# Editing a nanobody against a CENP-V/GFA domain protein

The starting design was a 118-residue nanobody that sat against a CENP-V/GFA domain-containing protein from Gammaproteobacteria, using CDR2, CDR3 and part of its framework.

Target sequence: MIEVSCHCGNIKITVPATTETVTSCNCSACSKYASLWAYFSPTEVTINAAKDAISSYCWGYKTLEFHHCNNCGCLTHYTPTKIGNQNRMAVNFRLVNPNIIRSLRTRCVDGAADTWVEIKP

Starting nanobody: QVQLVESGGGLVQPGGSLRLSCAASGFTIKNSAMTWVRQAPGKGPEWIAVIWDDGNTYRTDSTKGRFTISRDNAKNTLYLQMTSLKPEDTALYYCAKLREHDGDYAYRGPGTQVTVSS

Backbone model:
């Protein structure tokens, strides 16, 4: 299991140690967040936070909610809305121990063009 | 160039069925999140169904399971099977390619009109 936490520790997320690749997307939201996404089924993710610790942002088609710590501002994860893909969420591995990130392959994808083709960084 | 072209709409009596088609070119439909949206006169757009790149689907509760999204990857075509049609289903139906992360849709078609009237 890997633990992902925001800087202040108010949000702690536990995921299976199954991730081999993290995704860097260049779309407008992901580029501004500087996020690195690892994808999971919502059933394999444990989120330990007080209910008031998380703030959310939803835009456009409203298929996703982006979640961040309302104290330190770290973007921790996103989850599907009702119309989103219920079998998929993402955890921001930018927050994972850098030694772990160094062992993972970063897949840079063209989400802005919506091709999802891997591009050079 | 990415293009989405809908067809299969028309006038149908209540209780009837239609299959809408969305022919896609310029990208591979099986690697995409695709959706059907309808817009009735004087109303905002309504999400009907989504098929995600992994094959999972969503259908809005408002159609009571009467509409099914599917795709034919060999023909690069998205479908909406509509059954037990009602007058309230009258709308312009269009398909769109979703861009998941920033909430914009990348492309949409011009739509096909479905009119349910006796």
């Amino acid at each position: 299991m890997i633990e992902v936490s925001c800087h202040c520790g108010n949000i702690k997320i536990t995921v299976p140690a199954t991730t081999e690749t993290v995704t860097s997307c260049n779309c407008s939201a992901c580029s501004k967040y500087a996020s690195l996404w690892a994808y999971f089924s919502p059933t394999e993710v444990t989120i330990n936070a007080a209910k008031d610790a998380i703030s959310s942002y939803c835009w456009g088609y409203k298929t996703l909610e982006f979640h961040h710590c309302n104290n330190c501002g770290c973007l921790t994860h996103y989850t599907p809305t009702k119309i989103g893909n219920q079998n998929r969420m993402a955890v921001n591995f930018r927050l994972v121990n850098p030694n772990i990130i160094r062992s993972l392959r970063t897949r840079c994808v063209d989400g802005a063009a919506d091709t999802w083709v891997e591009i050079k960084p | 160039q990415v293009q989405l072209v809908e067809s299969g709409g028309g006038l149908v009596q209540p209780g009837g069925s239609l299959r809408l088609s969305c022919a896609a070119s310029g990208f591979t439909i099986k690697n995409s999140a695709m959706t059907w949206v309808r817009q009735a006169p004087g109303k905002g757009p309504e999400w009907i169904a989504v098929i995600w790149d992994d094959g999972n689907t969503y259908r809005t509760d408002s159609t009571k399971g009467r509409f099914t999204i599917s795709r034919d990857n060999a023909k690069n075509t998205l479908y909406l099977q509509m059954t037990s049609l009602k007058p309230e289903d009258t709308a312009l139906y269009y398909c769109a390619k979703l861009r998941e992360h920033d909430g914009d849709y990348a492309y949409r078609g011009p739509g096909t009109q479905v009119t349910v009237s006796s």

All structures and outcomes here were computed, and none was checked at the bench. Numbering runs sequentially along each chain, without an antibody scheme.

In CDR3, H101 nestled among the target's C25, C27, C30, Y78 and W116, while E100 and K97 formed salt bridges with target R88 and D114, respectively. In CDR2, D53 also paired with R88, and W52 and Y58 lay against the target's K82–N85 loop. Framework W47 contacted target Y61 and I83.

Each variant was made from, and compared with, the best design so far, called the baseline.

## H101N

H101N was predicted to weaken binding. The histidine had filled its cysteine-lined pocket and hydrogen-bonded to target Y39 and Y78. The variant could not be placed reliably, but asparagine was probably a poor substitute for the ring's shape and bonding geometry.

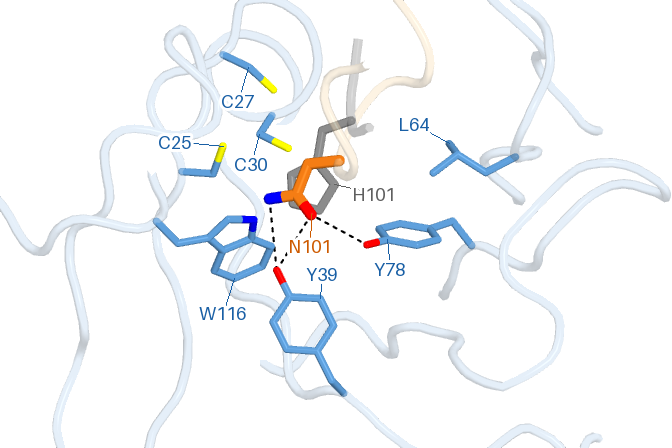
H101N near target C25, C27, C30 and Y78, with the old side chain gray, the new one orange and target residues blue. Throughout, dashed lines are the polar contacts of just the one model drawn; some don't hold up in repeat predictions, and the text doesn't count them.

## Y105I

Y105I was predicted to be harmless but no improvement, so it was not kept. Isoleucine still rested against target Y61, although this CDR3 position's backbone hydrogen bond disappeared, as did binder E100's contact with target L64. An aromatic ring seemed dispensable here.

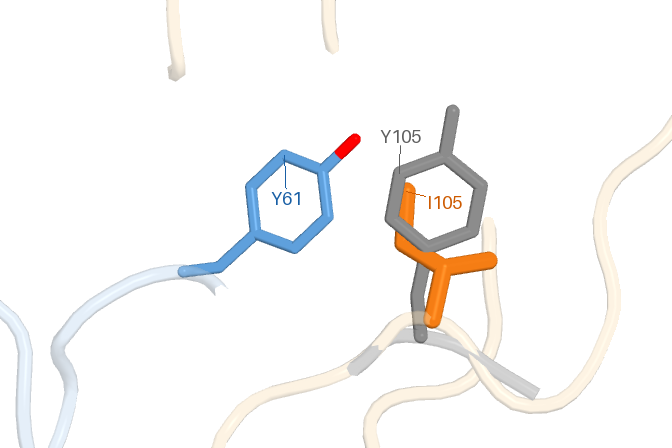
Y105I beside target Y61.

## W52H

The calculation disfavored W52H. Tryptophan had covered target T63, G84 and N85. No dependable arrangement emerged with histidine, whose smaller, more polar ring may have covered that surface less well.

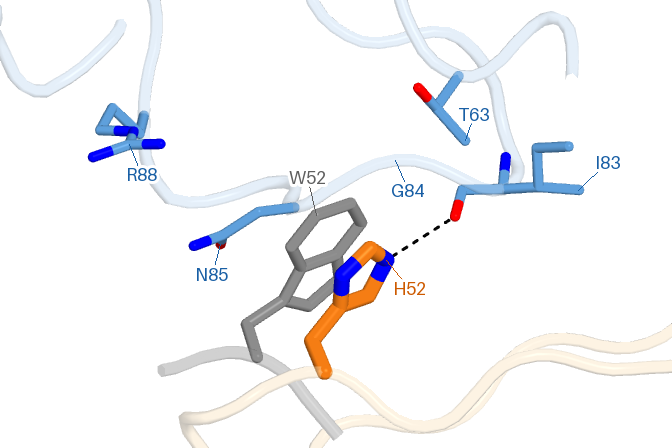
W52H with target T63, G84 and N85.

## D54K, N56T and H101M

Together, D54K, N56T and H101M were predicted to destabilize the complex. In CDR2, D54 had hydrogen-bonded to target N85, which N56 only brushed. Methionine could not reproduce H101's hydrogen bonding, but with simultaneous edits and an uncertain structure, blame could not be assigned.

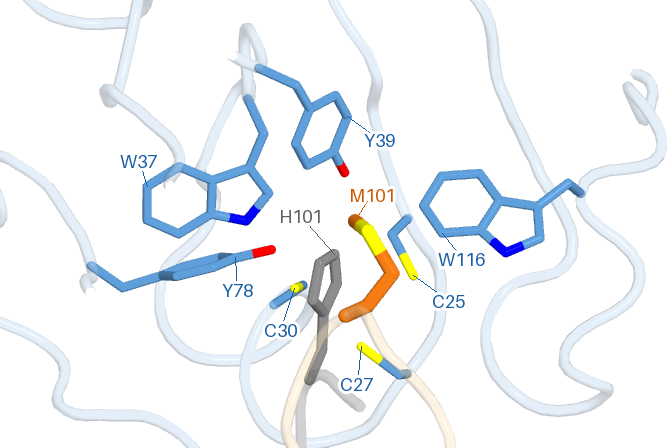
H101M among target C25, C27, C30, Y39 and Y78.

## D102E

D102E was predicted to strengthen binding and became the baseline. This CDR3 aspartate had touched target C27 and hydrogen-bonded to S28. Glutamate kept both interactions, lay against S28 and bonded to its backbone, plausibly because the extra methylene reached the start of that helix. Binder N56 also gained a hydrogen bond to target N85.

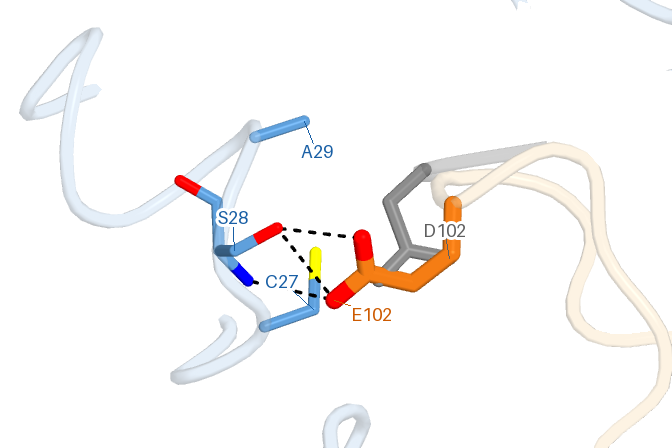
D102E beside target C27, S28 and A29.

## D53Y, E102F and Y105L

The variant combining D53Y, E102F and Y105L was inferior by the score. It removed the acids that had engaged target R88 and S28, and changed the side chain against target Y61. Its placement was unresolved, so the lost polar contacts were only a likely explanation.

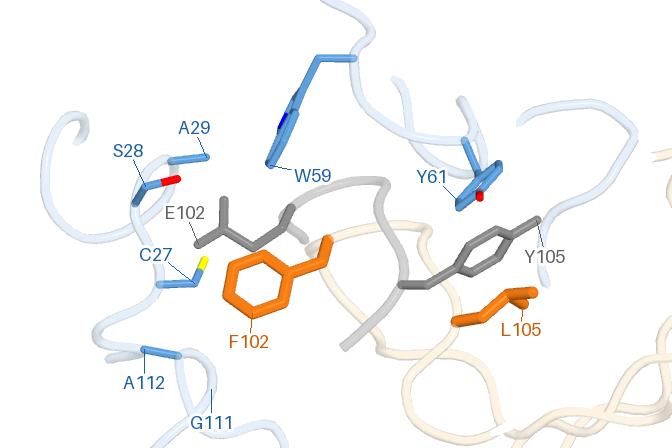
E102F and Y105L near target C27, S28 and Y61.

## V50W

V50W was predicted to be harmful. This CDR2 valine had only grazed target I83. Tryptophan gave no trustworthy binding geometry, and its bulk may have disturbed neighboring binder residues.

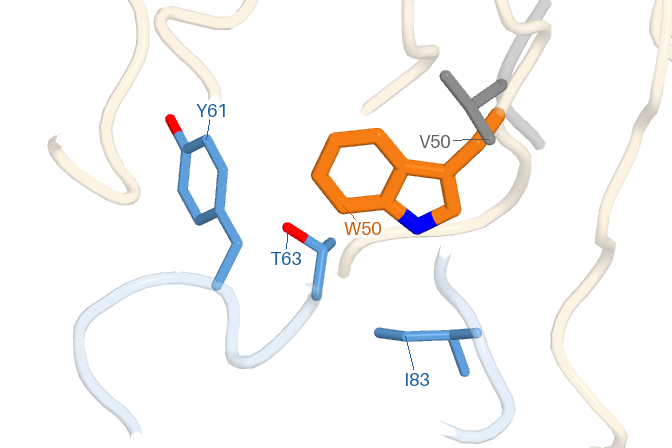
V50W near target Y61, T63 and I83.

## Y58D, E100W and G103W

The calculation strongly disfavored Y58D, E100W and G103W together. Y58 had leaned on target K82 and I83, E100 had paired with target R88, and G103 had shared a backbone hydrogen bond with target Y61. The variant had no reliable fit. Lost packing, lost charge pairing and crowding could each have contributed.

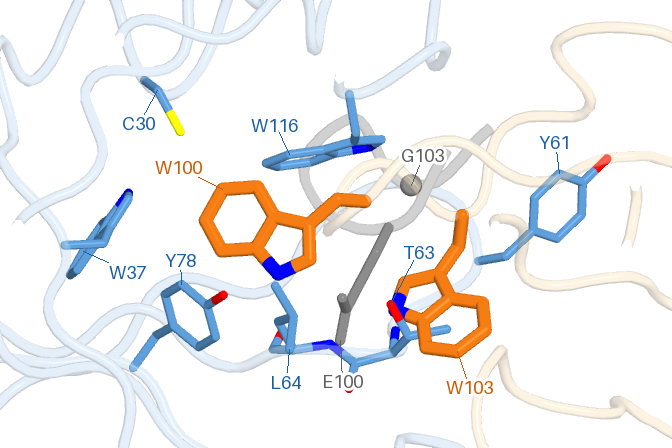
E100W and G103W, overlaid on the earlier design's pose, near target Y61, T63, L64 and W116.

## L98I

L98I was predicted to stabilize the complex greatly and was carried forward. Either side chain at this CDR3 position only skimmed target T63 and D114, so direct contacts did not explain the gain. Elsewhere, framework P45 met target Y61, and binder E102 traded a hydrogen bond to target S28 for one to the A29 backbone. Isoleucine's branching near the backbone may have favored a better loop shape.

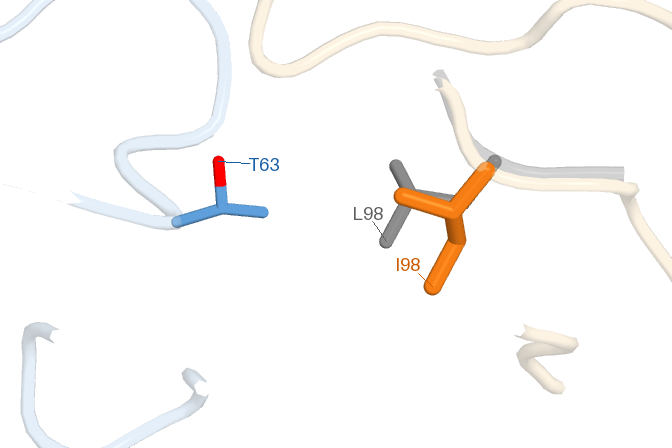
L98I near target T63.

## H101Y

H101Y was far inferior by the score. Histidine had sat among the target's cysteines and bonded to Y78, whereas the tyrosine variant could not be positioned with confidence. Aromaticity alone was apparently insufficient, and the longer side chain may not have fit.

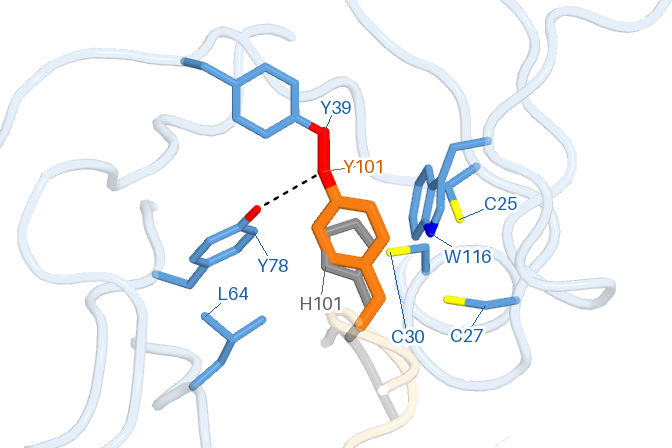
H101Y among target C25, C27, C30, Y78 and W116.

## W52F, N56K and E100F

Combining W52F, N56K and E100F was predicted to weaken binding sharply. W52 had hydrogen-bonded to the target's I83 backbone, E100 had paired with target R88, and N56 had been peripheral. Phenylalanine side chains can supply neither interaction, although no credible structure emerged to show which loss mattered.

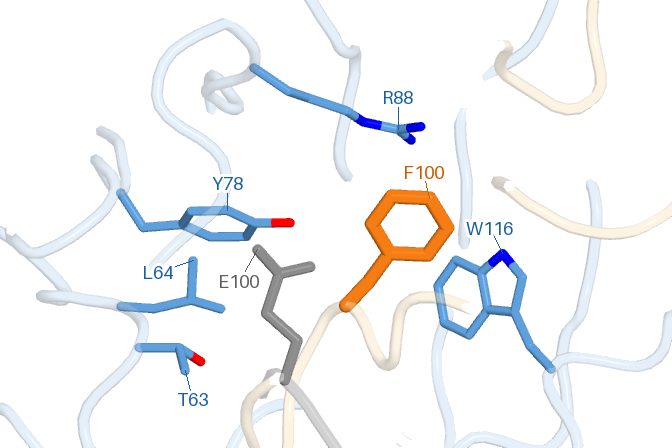
E100F near target T63, L64 and R88.

## E102V

E102V was disfavored by the calculation. Valine still touched target C27 but lost the contact with S28 and the hydrogen bonds to the S28 and A29 backbone. Exposed amides at the start of a helix suit a carboxylate, which likely explained the preference.

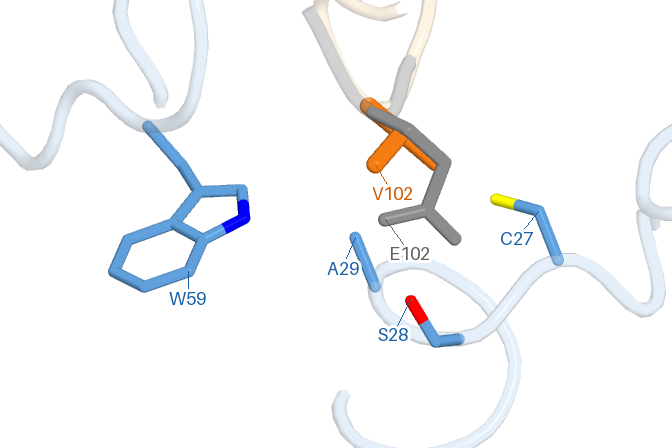
E102V beside target C27, S28 and A29.

## K97H

K97H was predicted to be very harmful. Histidine still touched and hydrogen-bonded to target D114, but lysine's salt bridge and bond to the D114 backbone were gone. Binder E102 also lost its bond to target A29. A long, positively charged side chain appeared important.

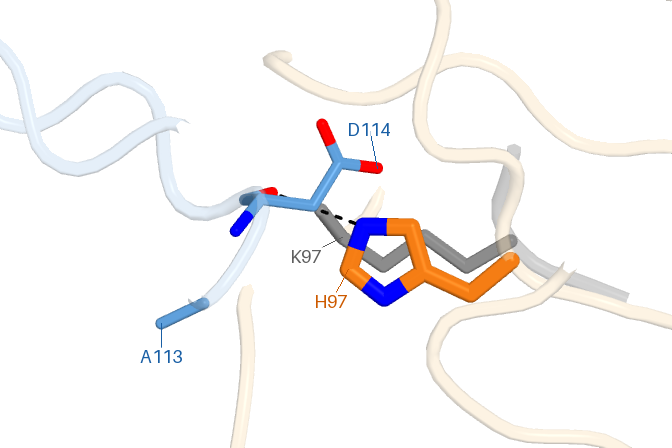
K97H beside target A113 and D114.

## A33G, N56S and A106S

The combination of A33G, N56S and A106S was superior by the score and became the baseline. In CDR3, S106 kept alanine's contact with target D114 and added a hydrogen bond. S56 remained marginal near target N85 and N87, and CDR1 position 33 had no steady contact before or after. Binder Y105 lost its contact with target Y61. The new bond was a plausible contributor, but no variant isolated it.

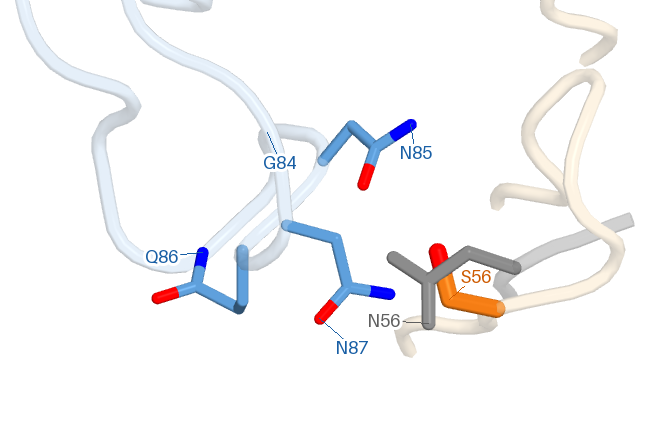
N56S near target G84, N85, Q86 and N87.

## V50H

V50H was predicted to destabilize the complex. Histidine made fuller contact with target I83 than valine had, but binder W47 lost target T63 and I83, and binder P45 lost target Y61. The local gain seemed to come at the framework's expense.

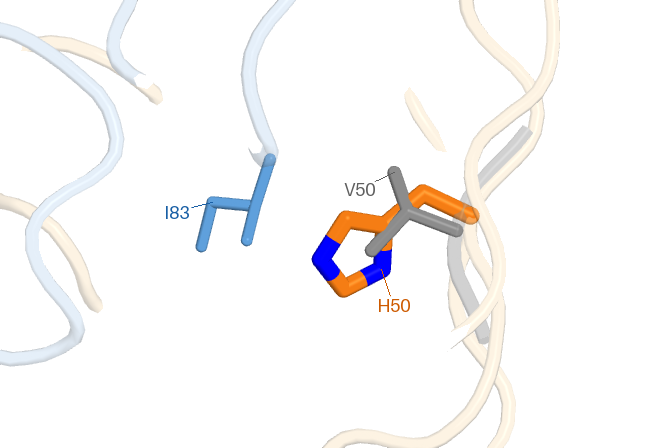
V50H beside target I83.

## V50L

The calculation disfavored V50L. Leucine also reached target I83, while binder P45, W47 and D54 lost interactions with target Y61, T63 and N85, respectively. Alongside tryptophan and histidine, this suggested that position 50 had little room for anything larger than valine.

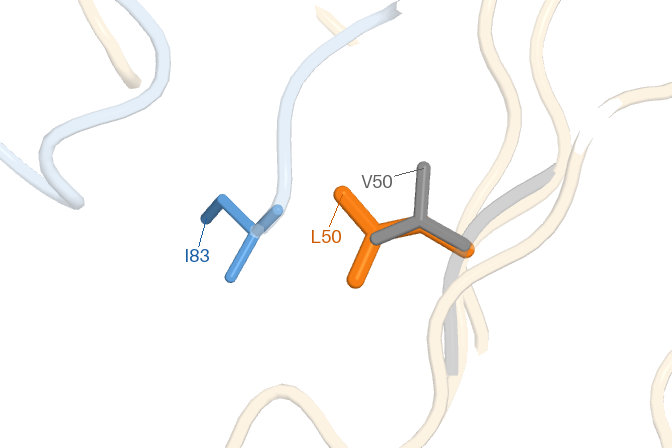
V50L beside target I83.

## E100D

E100D was predicted to weaken binding substantially. Aspartate retained the salt bridge to target R88 but lost the backbone hydrogen bond to T63 and the contact with L64. Binder P45, W52 and E102 lost interactions too. The shorter acid may have pulled the loop out of position to reach the arginine.

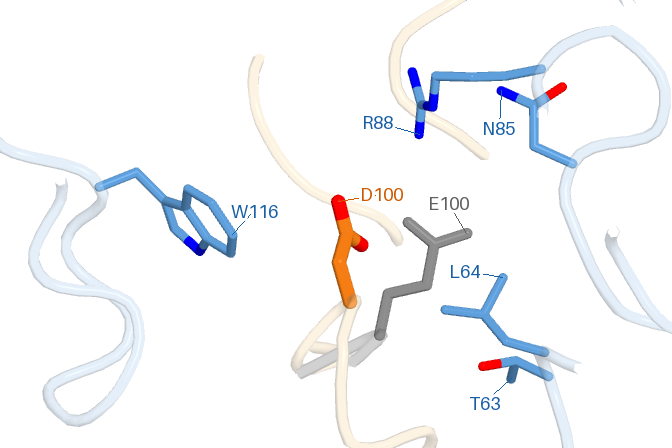
E100D near target T63, L64 and R88.

## K97Y

K97Y was far inferior by the score. Tyrosine gave up lysine's interactions with target D114, instead bonding to the T115 backbone and lying against T115 and W116. The nanobody shifted, gaining contacts through T35, I98 and R99 while losing others through P45, W47 and W52. As with histidine, new contacts apparently could not replace the charge pair.

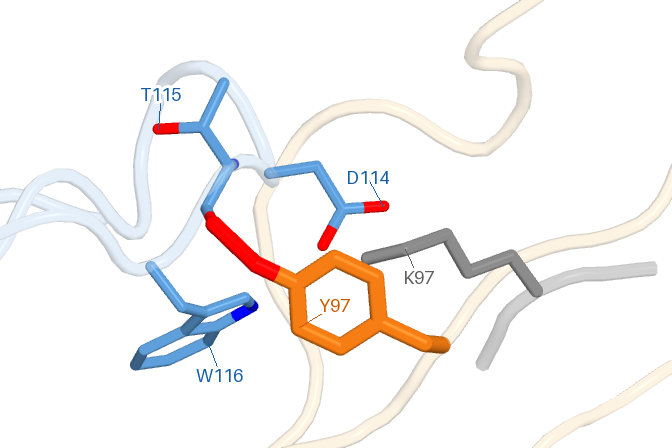
K97Y near target D114, T115 and W116.

## The final design: A33G, N56S, L98I, D102E and A106S

The best design overall carried these five edits. It was far superior to the start by the score, and its interface was predicted with confidence.

Final nanobody: QVQLVESGGGLVQPGGSLRLSCAASGFTIKNSGMTWVRQAPGKGPEWIAVIWDDGSTYRTDSTKGRFTISRDNAKNTLYLQMTSLKPEDTALYYCAKIREHEGDYSYRGPGTQVTVSS

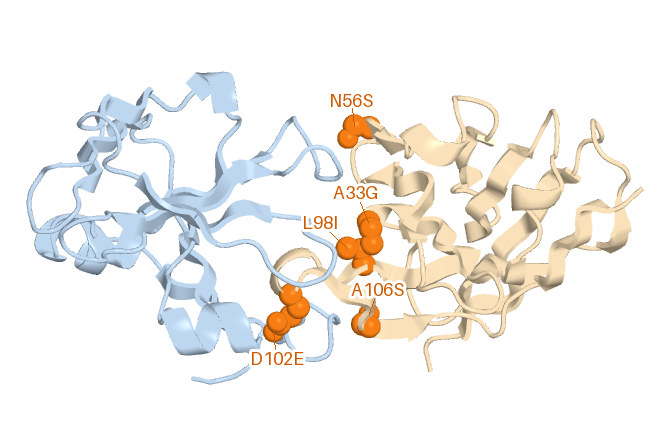
The final complex, with the target pale blue, the binder pale orange and side chains differing from the start as orange spheres.

## What this target wants from a binder

The predictions favored a closely fitted, polar CDR3: lysine at 97 for target D114, glutamate at 100 for R88 and L64, histidine at 101 for the cysteine-lined pocket, and glutamate at 102 for the S28–A29 backbone. Reach appeared to matter alongside charge, since glutamate beat aspartate at both acidic positions. Isoleucine was preferred to leucine at 98, while G33, S56 and S106 were supported only as a group.

In CDR2, the predictions favored tryptophan at 52 against the target's I83–N85 loop and a compact valine at 50. Binder D53, D54, Y58 and G103, with framework P45 and W47, completed the modelled interface, though none was edited alone.

The calculations argued against enlarging position 50, shrinking W52, replacing H101, or removing the charge at 97 or 102. Extra local contact was no gain in the models when it came with the loss of established interactions nearby.